# Shaping a nanobody against RaiA

A histidine on a helix of the bacterial ribosome-associated translation inhibitor RaiA offered a binder two things at once: a flat ring to lie against and nitrogens for hydrogen bonding. Near it lay leucines, acidic side chains and the edge of a strand.

The target sequence was: MSLHLTFNNMRQSEAVLDHVHQMFNELIKITDNKYPFHVRLNKEEDEKYHVGINCNFQSKQLVSNVDDANLYKALGKSIESIKNQVLKKSHKLRKPVR

The starting nanobody (VHH) was: QWQLVESGGGLVQAGGSLRLSCTASGFVSSILLAGWYRQTAGNEREWVAAINQGGNTNYADSVKGRFTISRDNAKNTVYLQMNSLKPEDTAVYYCAAFSGVRYDPNEVDRYWGQGTPVTVSS

Computed backbone of the complex, before any changes:
């Protein structure tokens, strides 16, 4: 298992799976497919989505939490936050922005 | 428990054809989104093709017109028909698929197969 998705108050859809699949490709590559990602997709109300991502990367807990009116914007911003945390592993650890 | 098993790889001459299979074993729910990837020695894993649950397909530019992805939902199997093979297609081919979690309808996991080697000789 390389990726675990949880859907809350929304249905899984092939469009979402396709976006997640493509958007995580680079992240899986730079982490050498060694670290599973846990993704929470939450519809809080119409045009209000929350995306959370967790990964225990090299003994460090990487976390992102993003709200957006558009699900795919929330997902993209959340993945970008995790990617930035991975790429800065040779620097001092930076805590996720709330 | 949950696994994807690739088969159908082997040695073939340039211009030839192979059909790869990826079968989900131990799954109760259907395969959702599935795809094929390939990797050559010393290089990163490259996406090749994808098929969603509705049967819609997408391909990398390097294989369009030569490769066809398909699925047989009754057998929980995804296929890659590879025609007009070139030496550049030599790689280990991997299957990846999303599957639902049996007792958690809101949960989806992604799995990788172990790979099947394909060698295309000139």
């Amino acid at each position: 298992m390389s990726l675990h998705l949880t859907f809350n108050n929304m249905r899984q859809s092939e469009a979402v799976l396709d976006h997640v699949h493509q958007m995580f490709n680079e992240l899986i590559k730079i982490t050498d497919n060694k670290y599973p990602f846990h993704v929470r997709l939450n519809k809080e109300e119409d045009e209000k989505y929350h995306v959370g991502i967790n990964c225990n990367f090299q003994s460090k807990q990487l976390v992102s939490n993003v709200d957006d009116a558009n699900l795919y914007k929330a997902l993209g911003k959340s993945i970008e936050s995790i990617k930035n945390q991975v790429l800065k592993k040779s620097h001092k650890l930076r805590k996720p922005v709330r | 428990q949950w696994q994807l098993v690739e088969s159908g790889g082997g040695l073939v001459q340039a211009g030839g054809s192979l059909r790869l299979s990826c079968t989900a074993s131990g799954f109760v729910s259907s395969i959702l989104l599935a795809g094929w990837y390939r990797q050559t020695a010393g290089n990163e894993r490259e996406w090749v093709a994808a098929i969603n649950q509705g049967g819609n397909t997408n391909y990398a530019d390097s294989v369009k017109g030569r490769f066809t992805i398909s699925r047989d939902n009754a057998k929980n199997t995804v296929y890659l028909q590879m025609n007009s093979l070139k030496p550049e297609d030599t790689a280990v081919y991997y299957c990846a698929a999303f599957s639902g979690v049996r007792y958690d309808p809101n949960e989806v996991d992604r799995y990788w197969g172990q790979g099947t080697p394909v060698t295309v000789s000139s």

All structures were modelled, and each substitution's effect was judged from the predicted interface rather than measured. Numbering is sequential along each chain and follows no antibody scheme.

Initially the histidine, target H21, touched the binder's Y37, F98 and R110. The binder's CDR3 loop paired with the target's first strand, while CDR1 and CDR2 met the helix. Each step altered the best design so far, called the incumbent.

## 1. Position 33 in CDR1

Changing L to Y at position 33 gave a predicted loss. The leucine had rested against target L17 and D18, whereas the variant could not be placed with confidence. The larger ring may have fitted poorly against the helix. The starting design remained the incumbent.

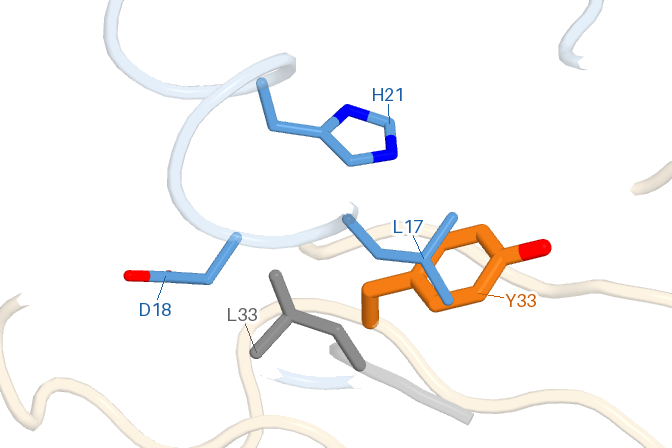
L to Y at position 33, with the old side chain gray, the new one orange, and target L17, D18 and H21 blue. Here and below, any dashes link polar atoms that lie close in one sampled model; the text follows the consensus of the predictions, so the two can differ.

## 2. Position 52 in CDR2

With N to T at position 52, the nanobody came out behind in the prediction. Asparagine had lain against target E14 and hydrogen bonded to it. No reliable arrangement emerged for the threonine variant, so the cause was unclear, and asparagine stayed.

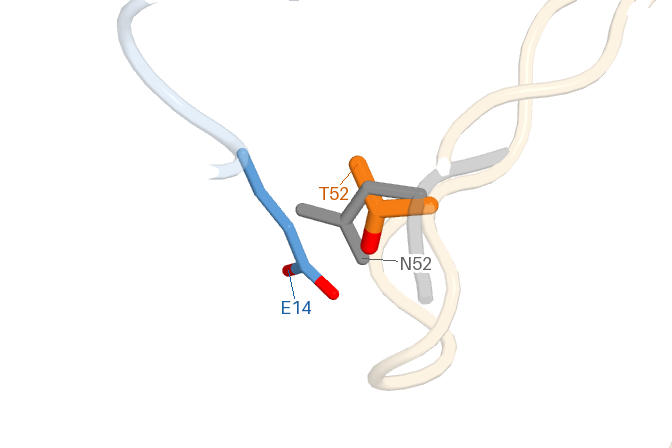
N to T at position 52, overlaid on the incumbent's pose beside target E14.

## 3. Position 107 in CDR3

The substitution of E to W at position 107 was predicted to weaken binding and was dropped. Glutamate had touched and hydrogen bonded to target H4 and T6. The new complex was uncertain, but a bulky indole plausibly suited this polar face of the strand poorly.

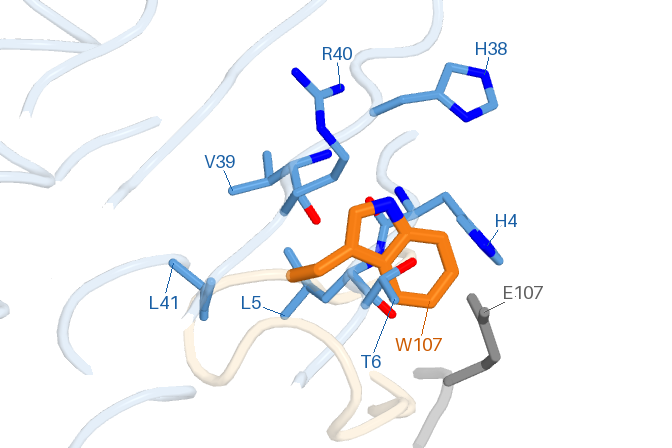
E to W at position 107, superimposed on the incumbent's pose, with target residues including H4, T6 and R40.

## 4. Position 54 in CDR2

The variant with G to D at position 54 was expected to be a weaker binder. Glycine had only grazed target E14, and the variant had no dependable placement. Aspartate may have brought a repelling negative charge near that glutamate. Glycine was retained.

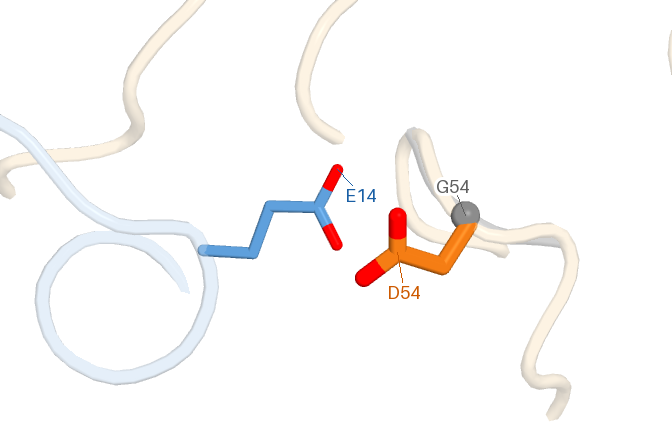
G to D at position 54, laid over the incumbent's pose near target E14.

## 5. Position 106 in CDR3

Changing N to W at position 106 put the design behind in the prediction, so it was set aside. Asparagine had joined target F7 through a hydrogen bond between backbones. Tryptophan can in principle do the same, and the uncertain model left the loss unexplained.

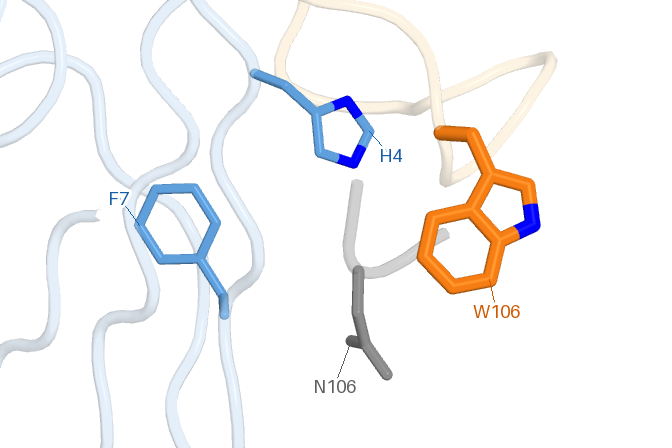
N to W at position 106, overlaid on the incumbent's pose with target H4 and F7.

## 6. Position 106 again

N to P at position 106 also brought a predicted loss, with no trustworthy model of the complex. Proline restricts the main chain and lacks an amide hydrogen, so it may have disturbed the backbone pairing with target F7. Asparagine again stayed.

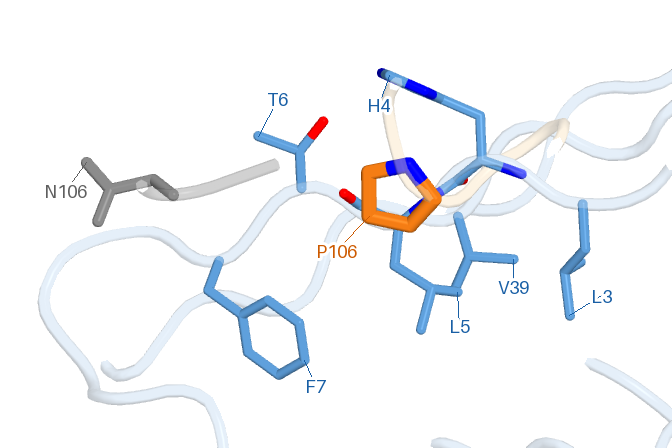
N to P at position 106, superimposed on the incumbent's pose with target L3 through F7 and V39.

## 7. Position 108 in CDR3

With V to N at position 108, the nanobody was predicted to bind more weakly. Valine had paired its backbone with target L5 and leaned against target F7. The variant's placement was unresolved, but polar asparagine probably made a poor replacement for a hydrophobic residue that favors strands. The incumbent stood.

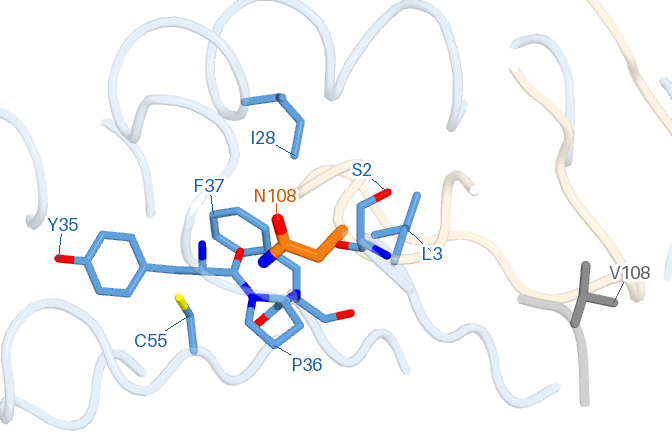
V to N at position 108, laid over the incumbent's pose, with target residues including S2, L3 and I28.

## 8. Position 107 again

E to S at position 107 came out ahead in the prediction. Where glutamate had packed against and hydrogen bonded to target H4 and T6, serine kept only a hydrogen bond to T6. The contacts alone did not explain the gain, although a small polar residue may have fitted beside the strand more easily than glutamate or tryptophan. This variant became the incumbent.

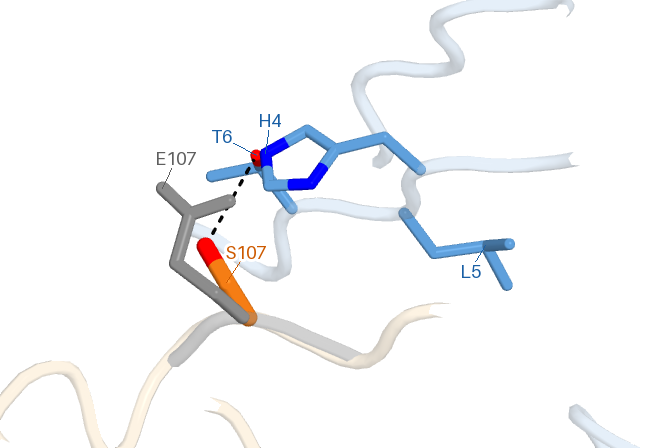
E to S at position 107, beside target H4, L5 and T6.

## 9. Position 32 in CDR1

L to I at position 32 left predicted binding about the same. In the new incumbent, leucine only brushed target Q12. Isoleucine made similarly light contact with target Q12, E14 and L17, while binder D109 stopped packing against target H4. The two hydrophobic isomers seemed interchangeable here, and leucine was kept.

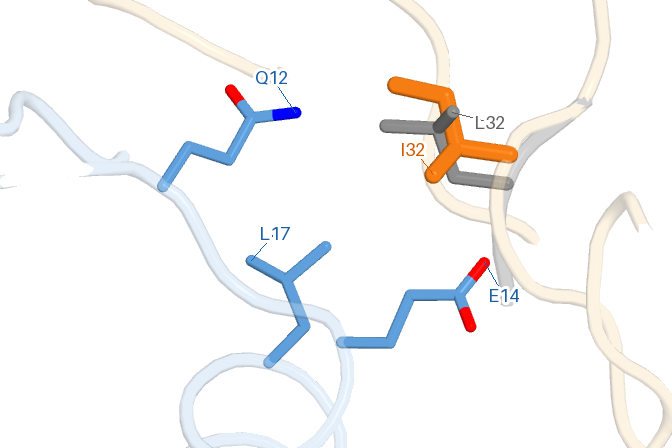
L to I at position 32, near target Q12, E14 and L17.

## 10. Position 32 again

L to S at position 32 caused a large predicted loss and was discarded. The variant could not be positioned reliably, and leucine's faint contact with target Q12 hardly accounted for so great an effect. Since isoleucine had been tolerated, hydrophobic bulk may have supported the shape of CDR1.

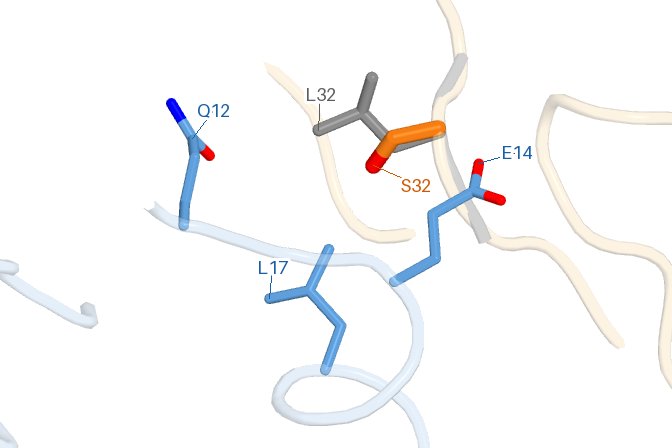
L to S at position 32, overlaid on the incumbent's pose with target Q12, E14 and L17.

## 11. Position 110 in CDR3

With R to Y at position 110, the nanobody was predicted to bind far more tightly. Like arginine, tyrosine paired its backbone with target S2 and L3, lay against L3 and H21, and hydrogen bonded to H21. It gave up arginine's other hydrogen bonds to S2 but reached target I28.

Elsewhere, binder V108 gained contact with target Q12, binder L33 drew away from target L17 and D18, and binder S107 lost its bond to target T6. A neutral ring probably suited this partly hydrophobic patch better than a flexible, charged chain, while still offering the histidine a polar partner. The new incumbent carried S107 and Y110.

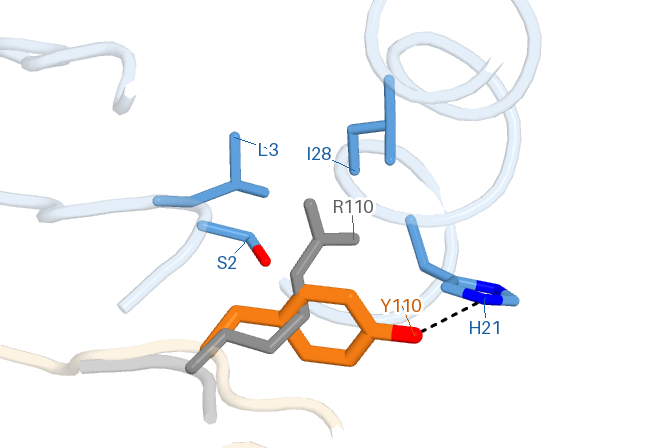
R to Y at position 110, among target S2, L3, H21 and I28.

## 12. Position 52 again

N to W at position 52 came out behind in the prediction. Tryptophan preserved the packing and hydrogen bonding with target E14, and binder S107 regained its bond to target T6. However, binder V108 lost its packing against target F7, Q12 and L17. Accommodating the large ring may have shifted the nanobody at the expense of CDR3, and the substitution was not kept.

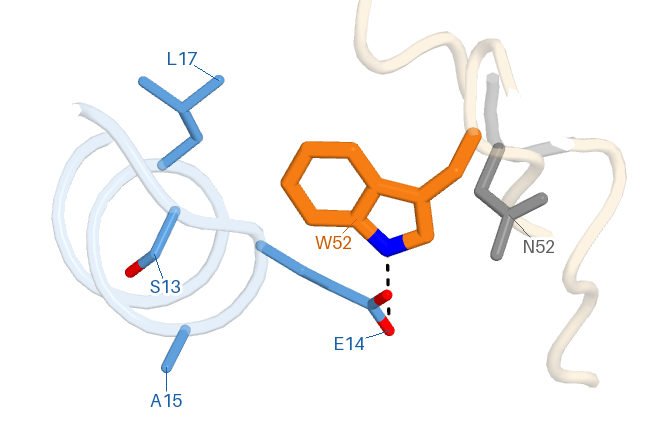
N to W at position 52, near target S13, E14, A15 and L17.

## 13. Position 99 in CDR3

S to V at position 99 yielded a predicted gain. Neither residue touched the target consistently, but binder L33 now settled against target E14 and L17. The effect was presumably indirect, with the branched, hydrophobic valine perhaps steadying the base of CDR3 and the neighboring CDR1. V99 joined S107 and Y110 in the incumbent.

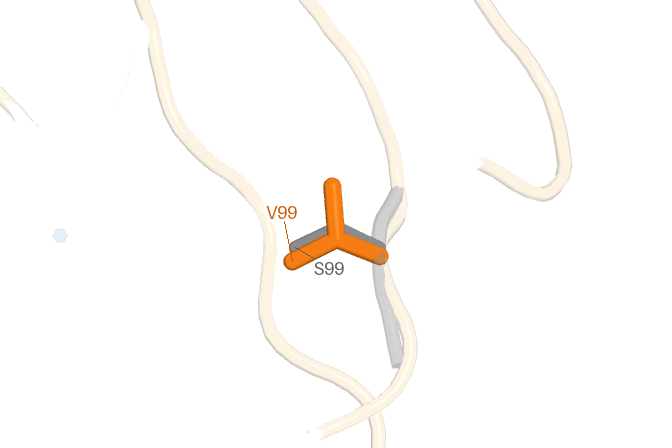
S to V at position 99, with no target residue near enough to be drawn.

## 14. Position 110 again

The variant with Y to L at position 110 was expected to be a weaker binder. Leucine preserved the backbone pairing and the packing against target L3 and H21, but lost the hydrogen bond to H21 and the packing against target S2.

Binder Y37 and W112 gained contact with target H21, and binder S107 bonded to target T6. Meanwhile, binder E44 lost its salt bridge to target K29, and binder F98 parted from target L5 and V20. Hydrophobicity alone apparently could not replace tyrosine, which stayed.

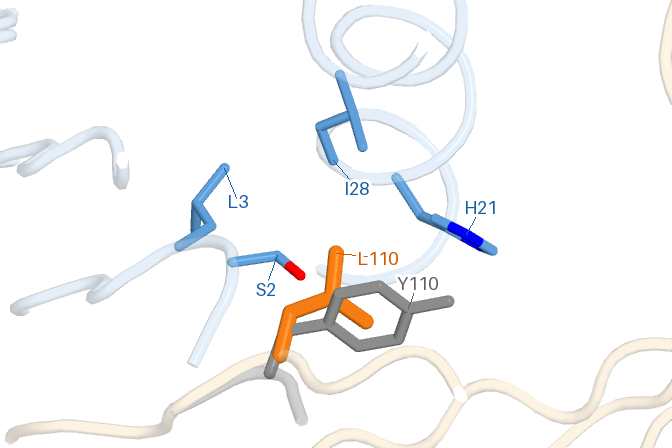
Y to L at position 110, among target S2, L3, H21 and I28.

## 15. Position 52 revisited

N to T at position 52 this time came out about level in the prediction, leaving the incumbent in place. Threonine touched and hydrogen bonded to target E14 as asparagine had, although binder L33 lost contact with that glutamate. The contrast with step 2 suggested that the intervening substitutions had made the interface more tolerant here.

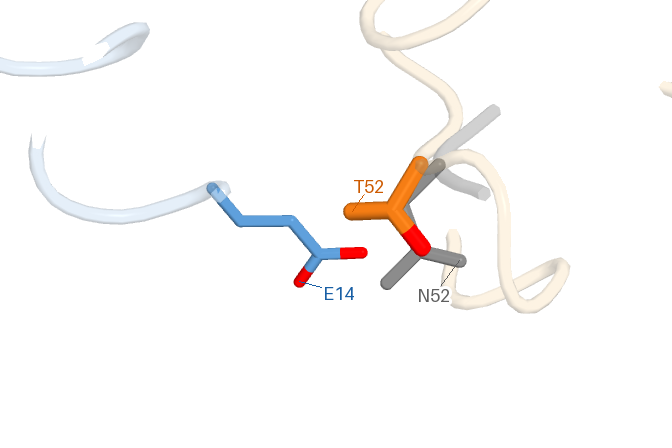
N to T at position 52, beside target E14.

## 16. Position 110 revisited

Y to N at position 110 was predicted to weaken binding and was not adopted. Asparagine maintained the backbone pairing with target S2 and L3 and still lay against L3. It no longer packed against target S2 or engaged H21, and binder L33 lost contact with target E14. Though polar, asparagine was probably too short to reach the histidine.

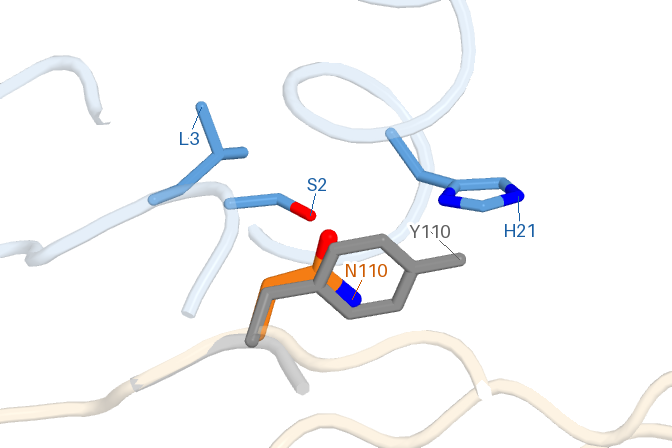
Y to N at position 110, with target S2, L3 and H21.

## The resulting design

The best design was that of step 13, combining S to V at position 99, E to S at position 107 and R to Y at position 110. It came out far ahead of the start in the prediction, and its interface was modelled with confidence.

Its sequence was: QWQLVESGGGLVQAGGSLRLSCTASGFVSSILLAGWYRQTAGNEREWVAAINQGGNTNYADSVKGRFTISRDNAKNTVYLQMNSLKPEDTAVYYCAAFVGVRYDPNSVDYYWGQGTPVTVSS

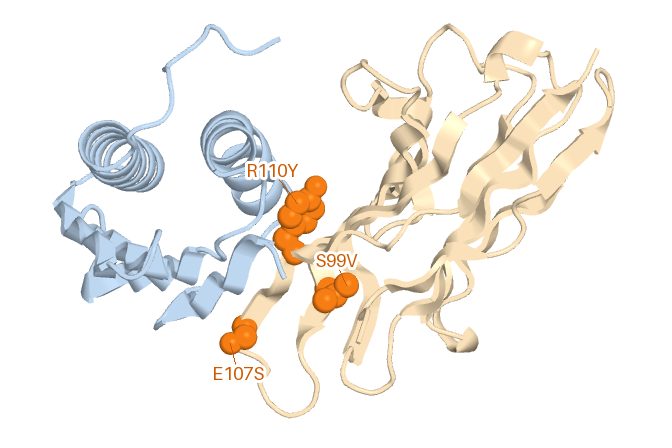
The whole final complex, with the target pale blue, the binder pale orange, and side chains that differ from the start as orange spheres.

## What RaiA wanted from a binder

The predictions favored a CDR3 that ran along the target's first strand, with binder N106, V108 and Y110 pairing their backbones with target F7, L5, L3 and S2. Position 110 did best with tyrosine, which combined aromatic packing with a hydrogen bond to target H21. Position 108 favored hydrophobic valine, and position 107 small, polar serine. Binder F98 spanned strand and helix, and binder E44 paired with target K29, although neither was varied.

Toward the helix, the predictions favored leucine at binder position 33 and a compact hydrogen bonding residue at 52, facing target E14. They also preferred aliphatic side chains at binder positions 32 and 99, probably as loop supports. They disfavored large aromatic rings at binder positions 33, 52, 106 and 107, proline at 106, aspartate at 54, small polar replacements at 32 and 108, and side chains at 110 that gave up the hydrogen bond to the target's histidine.